Scientist: The target is a DUF3830 family protein from Clostridia.

Target sequence: MSKSEFIMRWPEFDKQVRCRPIHHNRELFDWFMSNLPTKCVQTVTVVAGLQLYMQNVKMPKVECNWIQENQPLEYMADYPVGRFMFFMTAGYVANFTVKAGYATEPMPYPTWAEVADEDKETFVTVANAIWESLLMDKKTYHVEFFAAED

Starting binder: MKFRVIKQGEVEVLKKDGKEVILETFIVEDEEGNLDQLVYIYDENEEDSKLILITADGQIELN

Backbone model:
């Protein structure tokens, strides 16, 4: 099992992308990896801009750890498409977004992973399909996260 | 299947060309203490809605 790559997969589209750590917040990446495999419904954020949103991701109830407040942070406008951001709701519910188009907020957030450059076209194609399908058909899709094979 | 809502999450509003869809997410707890996610998707017409329970095994449309 890889320690440095996870897969974001959409079984309903039969698509997947590779995701890797970035230059900081490796402890967030490692924490996320330690909770895989996991799955959730993937929705969108619209107020901040075009991001896919994994809200209320199921985590081990007893093992949910606080992430340090002093993690390096980035503004949404400044980081690239495919980058993952993280925050906690109520101290124990993990929330993740991944940027799929232009997005901005007045606050910076901890970033910790990114869709591999070679897979970004696939990522954007799926993200646009999710957004359109939710608006037009009220349809949601699963997303699965699991460690890549070595 | 029995569960209780323990928290409400984010509310997102999707808009295009006069069409508007609202998405509400809730954290729910089943009888065994497992946390799952309940998603409610609707529009202003209230006649067209979906209520989806998301568990470790998949999603279940409740309506």
């Amino acid at each position: 099992m890889s320690k440095s790559e996870f897969i974001m997969r959409w079984p309903e589209f039969d698509k997947q992308v590779r995701c890797r750590p970035i230059h900081h917040n490796r402890e967030l990446f490692d924490w996320f990896m330690s909770n895989l495999p996991t799955k959730c419904v993937q929705t969108v954020t619209v107020v901040a801009g075009l991001q896919l949103y994994m809200q209320n991701v199921k985590m081990p109830k007893v093992e949910c750890n606080w992430i340090q407040e002093n993690q390096p942070l980035e503004y949404m406008a400044d980081y690239p498409v495919g980058r993952f951001m993280f925050f906690m709701t109520a101290g124990y519910v993990a929330n993740f977004t991944v940027k799929a188009g232009y997005a901005t907020e007045p606050m910076p957030y901890p970033t910790w992973a990114e869709v591999a450059d070679e897979d970004k076209e696939t990522f954007v194609t799926v993200a646009n399909a999710i957004w359109e399908s939710l608006l037009m058909d009220k349809k949601t899709y699963h997303v699965e996260f699991f460690a890549a094979e070595d | 299947m029995k569960f209780r809502v323990i928290k409400q999450g984010e509310v997102e509003v999707l808009k295009k060309d006069g069409k508007e869809v609202i998405l509400e997410t809730f954290i729910v707890e089943d009888e065994e203490g497992n946390l799952d996610q309940l998603v409610y998707i609707y529009d202003e017409n209230e006649e067209d809605s979906k209520l989806i329970l998301i568990t470790a095994d998949g999603q279940i449309e409740l309506n």

All structures and outcomes here are computed predictions, with no binding measured.

Do the binder swaps Leu14Ala, Glu29Ser and Tyr42Phe reduce binding to the target?

Colleague: Yes, predicted binding falls sharply, leaving no reliable pose. Leu14 rests against target Val44, Val46 and Leu134, a hydrophobic patch that alanine is probably too short to cover. Glu29 and Tyr42 make little or no target contact, but their swaps could contribute.

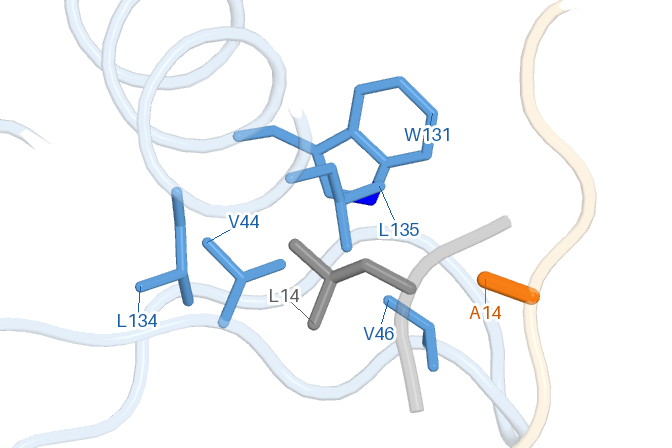
Leu14Ala beside target Val44, Val46 and Leu134, with the old side chain gray, the new one orange and target residues blue. Throughout, dashed lines are the polar contacts of just the one model drawn; the discussion ignores those that don't recur across predictions.

Scientist: Up, down or flat: how does the variant with Gly9Ser, Lys16Arg and Ile54Val affect binding?

Colleague: Flat, in the prediction. Arg16 keeps lysine's salt bridge to target Glu132 and contact with Leu135, and adds target Trp131. Val54 meets target Val41 as isoleucine does, and Ser9 finds no steady partner. The starting design remains the current lead.

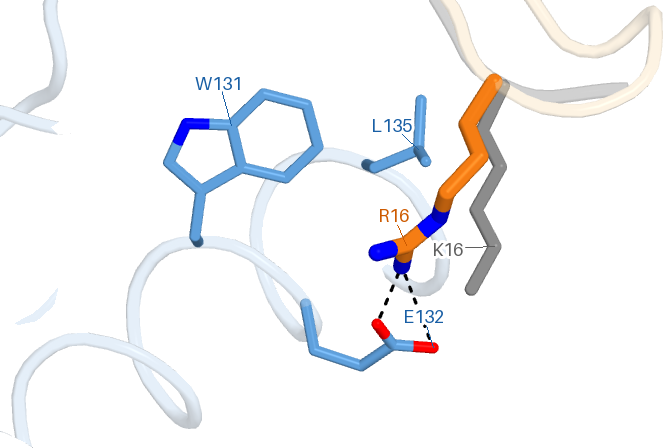
Lys16Arg beside target Trp131, Glu132 and Leu135.

Scientist: Does binding get worse or better with Ile27Leu and Asp43Glu?

Colleague: Most likely neither. Position 27, in the binder's second strand, loses touch with target Val93. In a loop, Glu43 preserves the salt bridge to target Lys138, while binder Asp48 loses its own. Those losses seem tolerable.

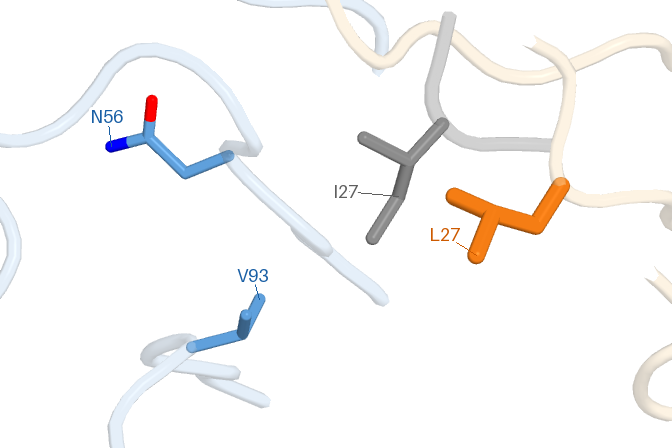
Ile27Leu near target Asn56 and Val93.

Scientist: Do Glu12Ile, Lys16Tyr and Asp43Trp reduce binding?

Colleague: Yes, the predicted drop is large, and the binder's placement becomes uncertain. Glu12 hydrogen-bonds to the backbone of target Val46, which an isoleucine side chain cannot do. The other swaps remove the charges that pair with target Glu132 and Lys138. Any of these losses could be responsible.

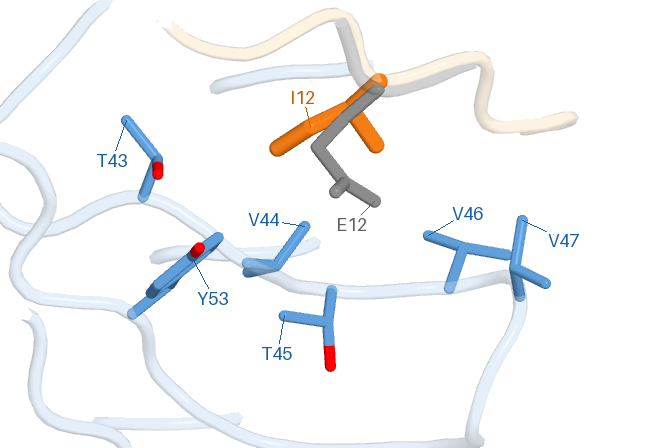
Glu12Ile near target Thr45 and Val46, with the variant laid onto the earlier design's pose.

Scientist: Up, down or flat for Lys16Arg alone?

Colleague: Flat, as modelled. From the first strand, arginine again reaches target Trp131 while holding Glu132 and Leu135. Its flat, charged tip suits a site with an aromatic ring and an acid, but brings no clear gain alone.

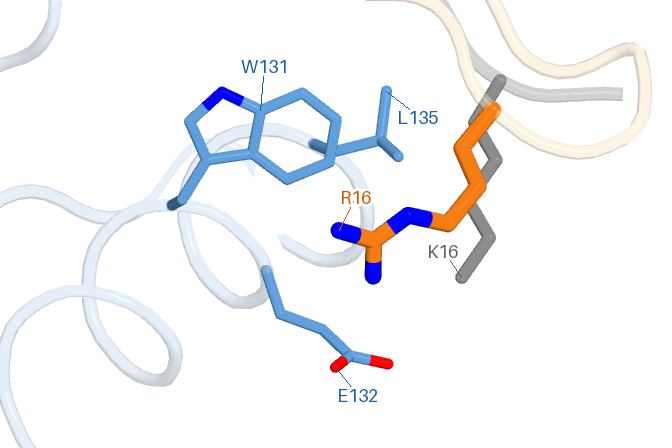
Lys16Arg with target Trp131, Glu132 and Leu135.

Scientist: Is binding worse or better with Glu10Gln?

Colleague: Most likely neither. Glu10 only grazes target Tyr53, and Gln10 brushes that residue and Thr45. Binder Gln37 gains a hydrogen bond to target Gln55, while binder Ile27 and Asp57 lose contacts with target Val93 and Lys39. The changes may cancel.

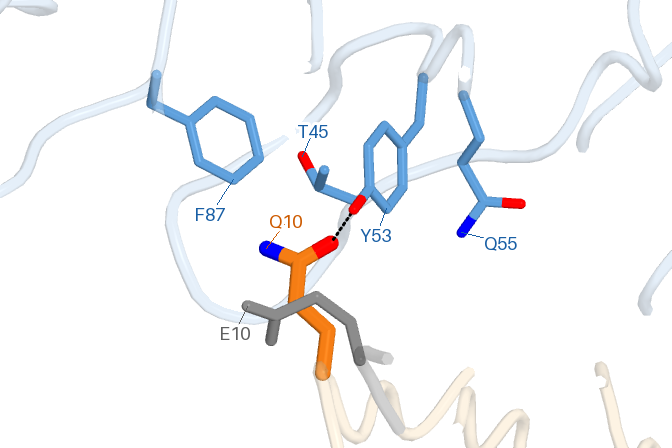
Glu10Gln near target Thr45, Tyr53 and Gln55.

Scientist: Does combining Glu10Gln, Lys16Arg and Ile54Val reduce binding?

Colleague: No, predicted binding increases, and this becomes the current lead. Gln10 now lies against target Tyr53 and hydrogen-bonds to Thr43 and the Val44 backbone. Arg16 adds target Trp131 and Val54 stays on target Val41, though binder Leu23 leaves target Leu134. Each swap has appeared before without a gain, so the benefit seems to depend on the combination.

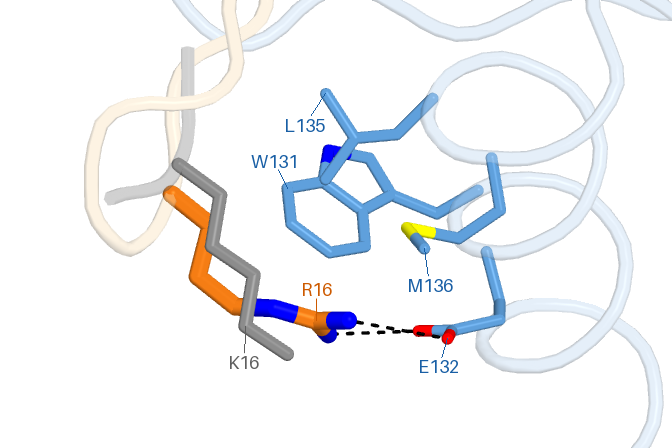
Lys16Arg near target Trp131, Glu132, Leu135 and Met136.

Scientist: Up, down or flat with Gln10Glu, Leu14Ile and Arg16Lys?

Colleague: Far down in the prediction, with no dependable pose. The reversals undo part of the successful combination. In the current lead, Leu14 nestles against target Val44, Trp131 and Leu135. Isoleucine branches closer to the backbone and may fit poorly there, though its effect isn't isolated.

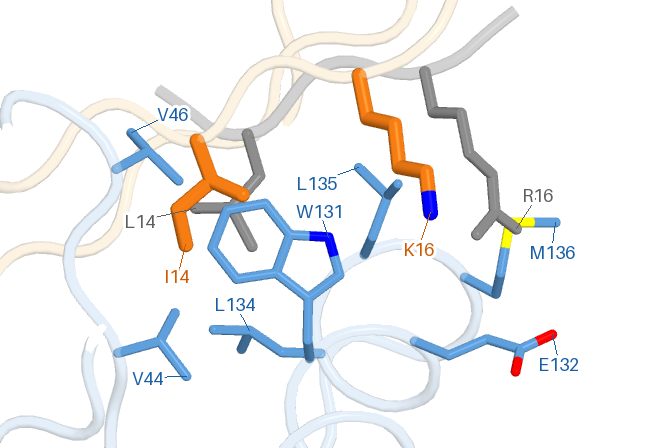
Leu14Ile and Arg16Lys near target Val44, Trp131, Glu132 and Leu135.

Scientist: Does binding get worse or better with Lys15Asp?

Colleague: Much worse, most likely, as the model cannot place the binder reliably. Lys15 only skims target Trp131 and Leu135, so its contacts don't explain this. Aspartate favors strands poorly and reverses the charge, which might unsettle the segment carrying binder Leu14 and Arg16.

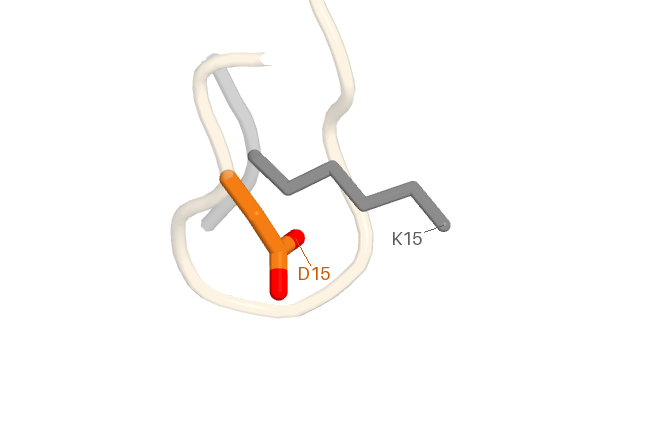
Lys15Asp, with no target residue close enough to be drawn.

Scientist: Do Glu12Lys, Ile27Met and Asp36Gln reduce binding?

Colleague: Yes, steeply in the prediction, and no clear pose emerges. In the current lead, Glu12 hydrogen-bonds to target Thr45 and the Val46 backbone, Ile27 touches target Gln55 and Val93, and Asp36 pairs with target Lys58. Lysine cannot accept hydrogen bonds as glutamate does, and glutamine cannot form a salt bridge, so several losses may add up.

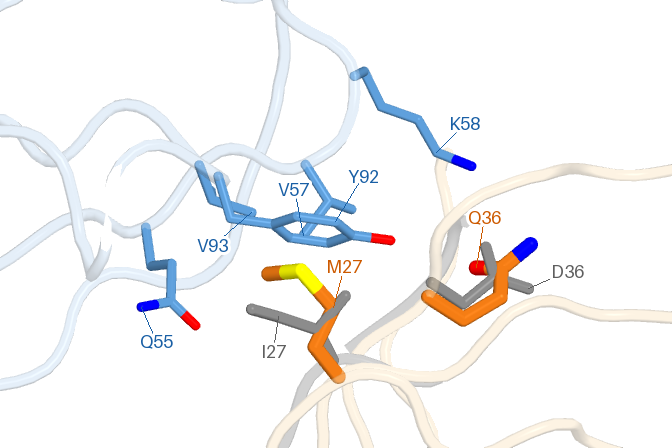
Ile27Met and Asp36Gln near target Gln55, Lys58 and Val93, with the variant laid onto the earlier design's pose.

Scientist: Up, down or flat for Gln10Glu alone?

Colleague: Down, by prediction. Glutamate stays against target Tyr53 but loses the hydrogen bonds to Thr43 and the Val44 backbone. Binder Asp48 gains a backbone bond to target Lys138, while binder Gln59 leaves target Val41. Glutamine is neutral and can donate hydrogen bonds, which plausibly helps once Arg16 and Val54 are present.

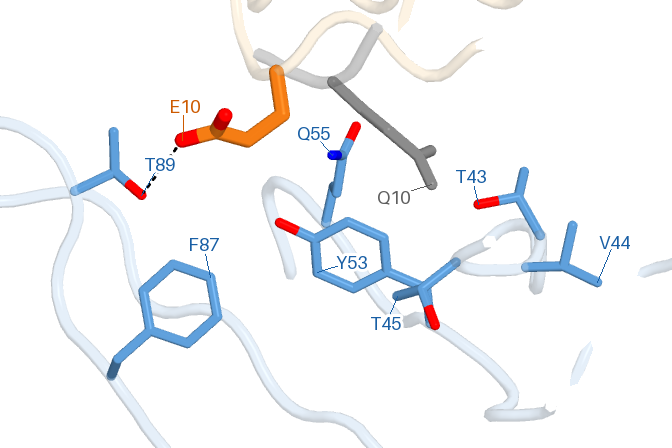
Gln10Glu near target Thr43, Val44 and Tyr53.

Scientist: Is binding worse or better with Glu12Ile and Val13Met?

Colleague: Far worse, most likely, with the pose unresolved. Val13 has only glancing contact with target Val46, whereas replacing Glu12 removes a polar partner for target Thr45 and the Val46 backbone. Every variant replacing Glu12 so far fares badly, which suggests it matters, although it never changes alone.

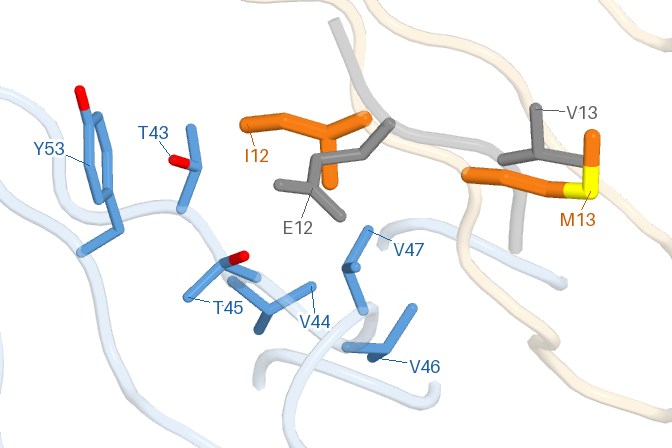
Glu12Ile and Val13Met near target Thr45, Val46 and Val47, with the variant laid onto the earlier design's pose.

Scientist: Do Lys19His and Tyr42His reduce binding?

Colleague: Yes, heavily in the prediction, which offers no trustworthy placement. Lys19 lies along target Leu135 and Met136, and histidine may lack the flexible reach for that. Tyr42 hardly meets target Lys138, but might support the binder's own fold.

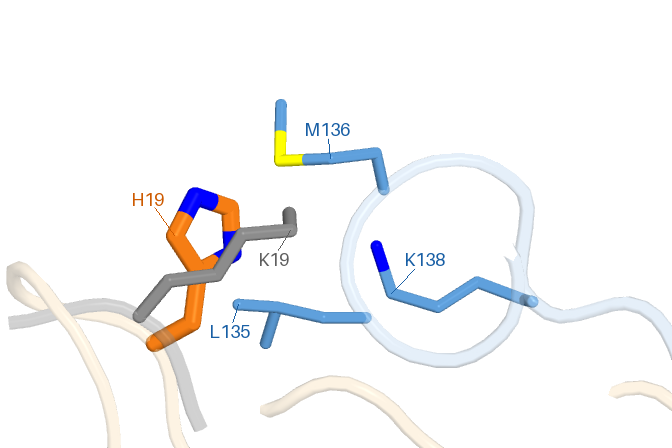
Lys19His near target Leu135, Met136 and Lys138.

Scientist: Up, down or flat with Val39Leu and Glu46Asp?

Colleague: Up, as predicted, and this becomes the current lead. In the third strand, Val39 only brushes target Thr140, while the longer leucine reaches target Gln55. In the loop, Asp46 turns a faint contact with target Lys138 into a salt bridge. Binder Gln59 gains a backbone bond to target His142, although binder Gln10 loses its bonds to target Thr43 and Val44. Either swap could account for the gain.

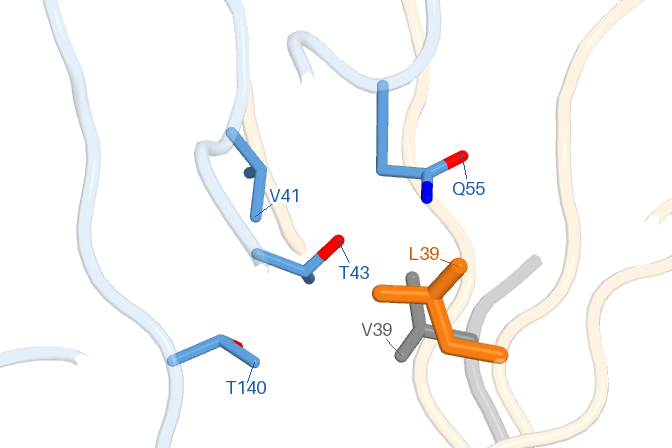
Val39Leu near target Gln55 and Thr140.

Scientist: Does binding get worse or better with Gly9Ser?

Colleague: Better, most likely, so this is now the current lead. Gly9 has no steady partner, but serine touches target Val93, and binder Gln10 regains its bond to the target's Val44 backbone. Serine may steady the first strand. The earlier variant containing it shows no gain, so its value probably depends on the other residues.

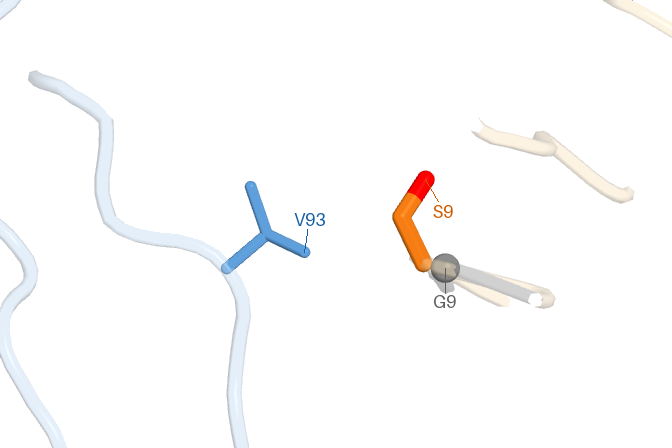
Gly9Ser beside target Val93.

Scientist: Does Gln37Thr reduce binding?

Colleague: No, predicted binding holds. Gln37 rests against target Gln55 and Asn56. Threonine gives up Gln55 but hydrogen-bonds to Asn56, and binder Leu14 picks up target Val46. These additions bring no clear advantage, so Gln37 stays.

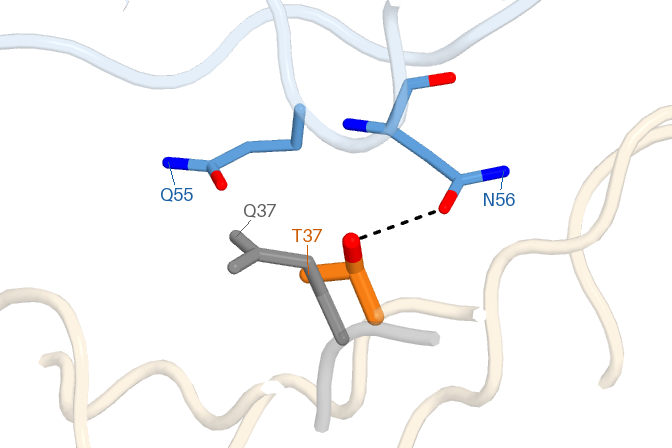
Gln37Thr beside target Gln55 and Asn56.

Scientist: Up, down or flat with Lys7Ser and Leu14Tyr?

Colleague: Sharply down in the prediction, without a settled pose. Lys7 just grazes target Val93, while Leu14 sits among target Val44, Trp131, Leu134 and Leu135. Tyrosine may be too bulky there. Variants with alanine or isoleucine also fare badly, hinting that leucine's shape matters, though other swaps always come along.

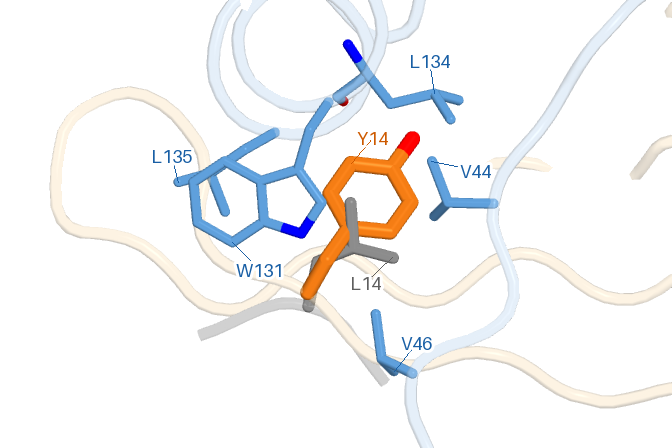
Leu14Tyr among target Val44, Trp131, Leu134 and Leu135, with the variant laid onto the earlier design's pose.

Scientist: Which design is best overall?

Colleague: The one carrying Gly9Ser, Glu10Gln, Lys16Arg, Val39Leu, Glu46Asp and Ile54Val. It is predicted to bind far better than the starting design, with a confidently modelled interface.

Final binder: MKFRVIKQSQVEVLKRDGKEVILETFIVEDEEGNLDQLLYIYDENDEDSKLILVTADGQIELN

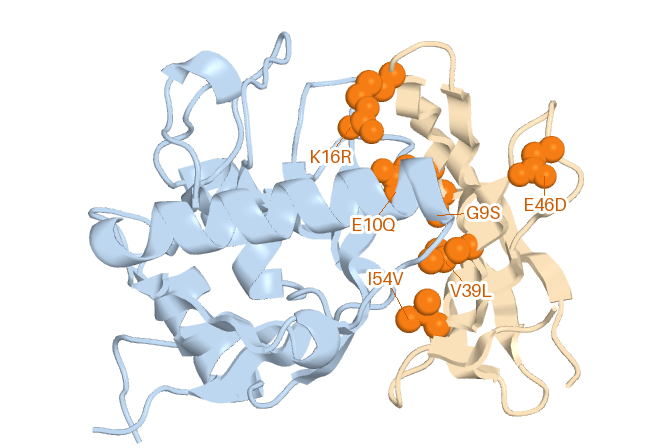
The final complex, with the target pale blue, the binder pale orange and side chains that differ from the start as orange spheres.

Scientist: What does this target want from a binder?

Colleague: The predictions favor hydrophobic cover for target Val44 and the helix bearing Trp131, Leu134 and Leu135. Binder Leu14 supplies it, helped by Val21 and the long chains of Lys19 and Arg16, which also pairs with target Glu132.

Nearby, they favor a small serine at binder position 9, a neutral amide at 10 and an acid at 12, the latter two bonding to the target backbone from Val44 to Val47. Elsewhere, they favor a loop acid such as Asp46 facing target Lys138, and aliphatic side chains at 39 and 54 against target Gln55 and Val41. Binder Asp57 and Gln59 add backbone bonds to target Lys39 and His142.

The clearest swaps to avoid are Lys15Asp and, in the improved binder, Gln10Glu. Replacing Glu12, Leu14 or Lys19 also looks risky, though that evidence comes only from combined swaps.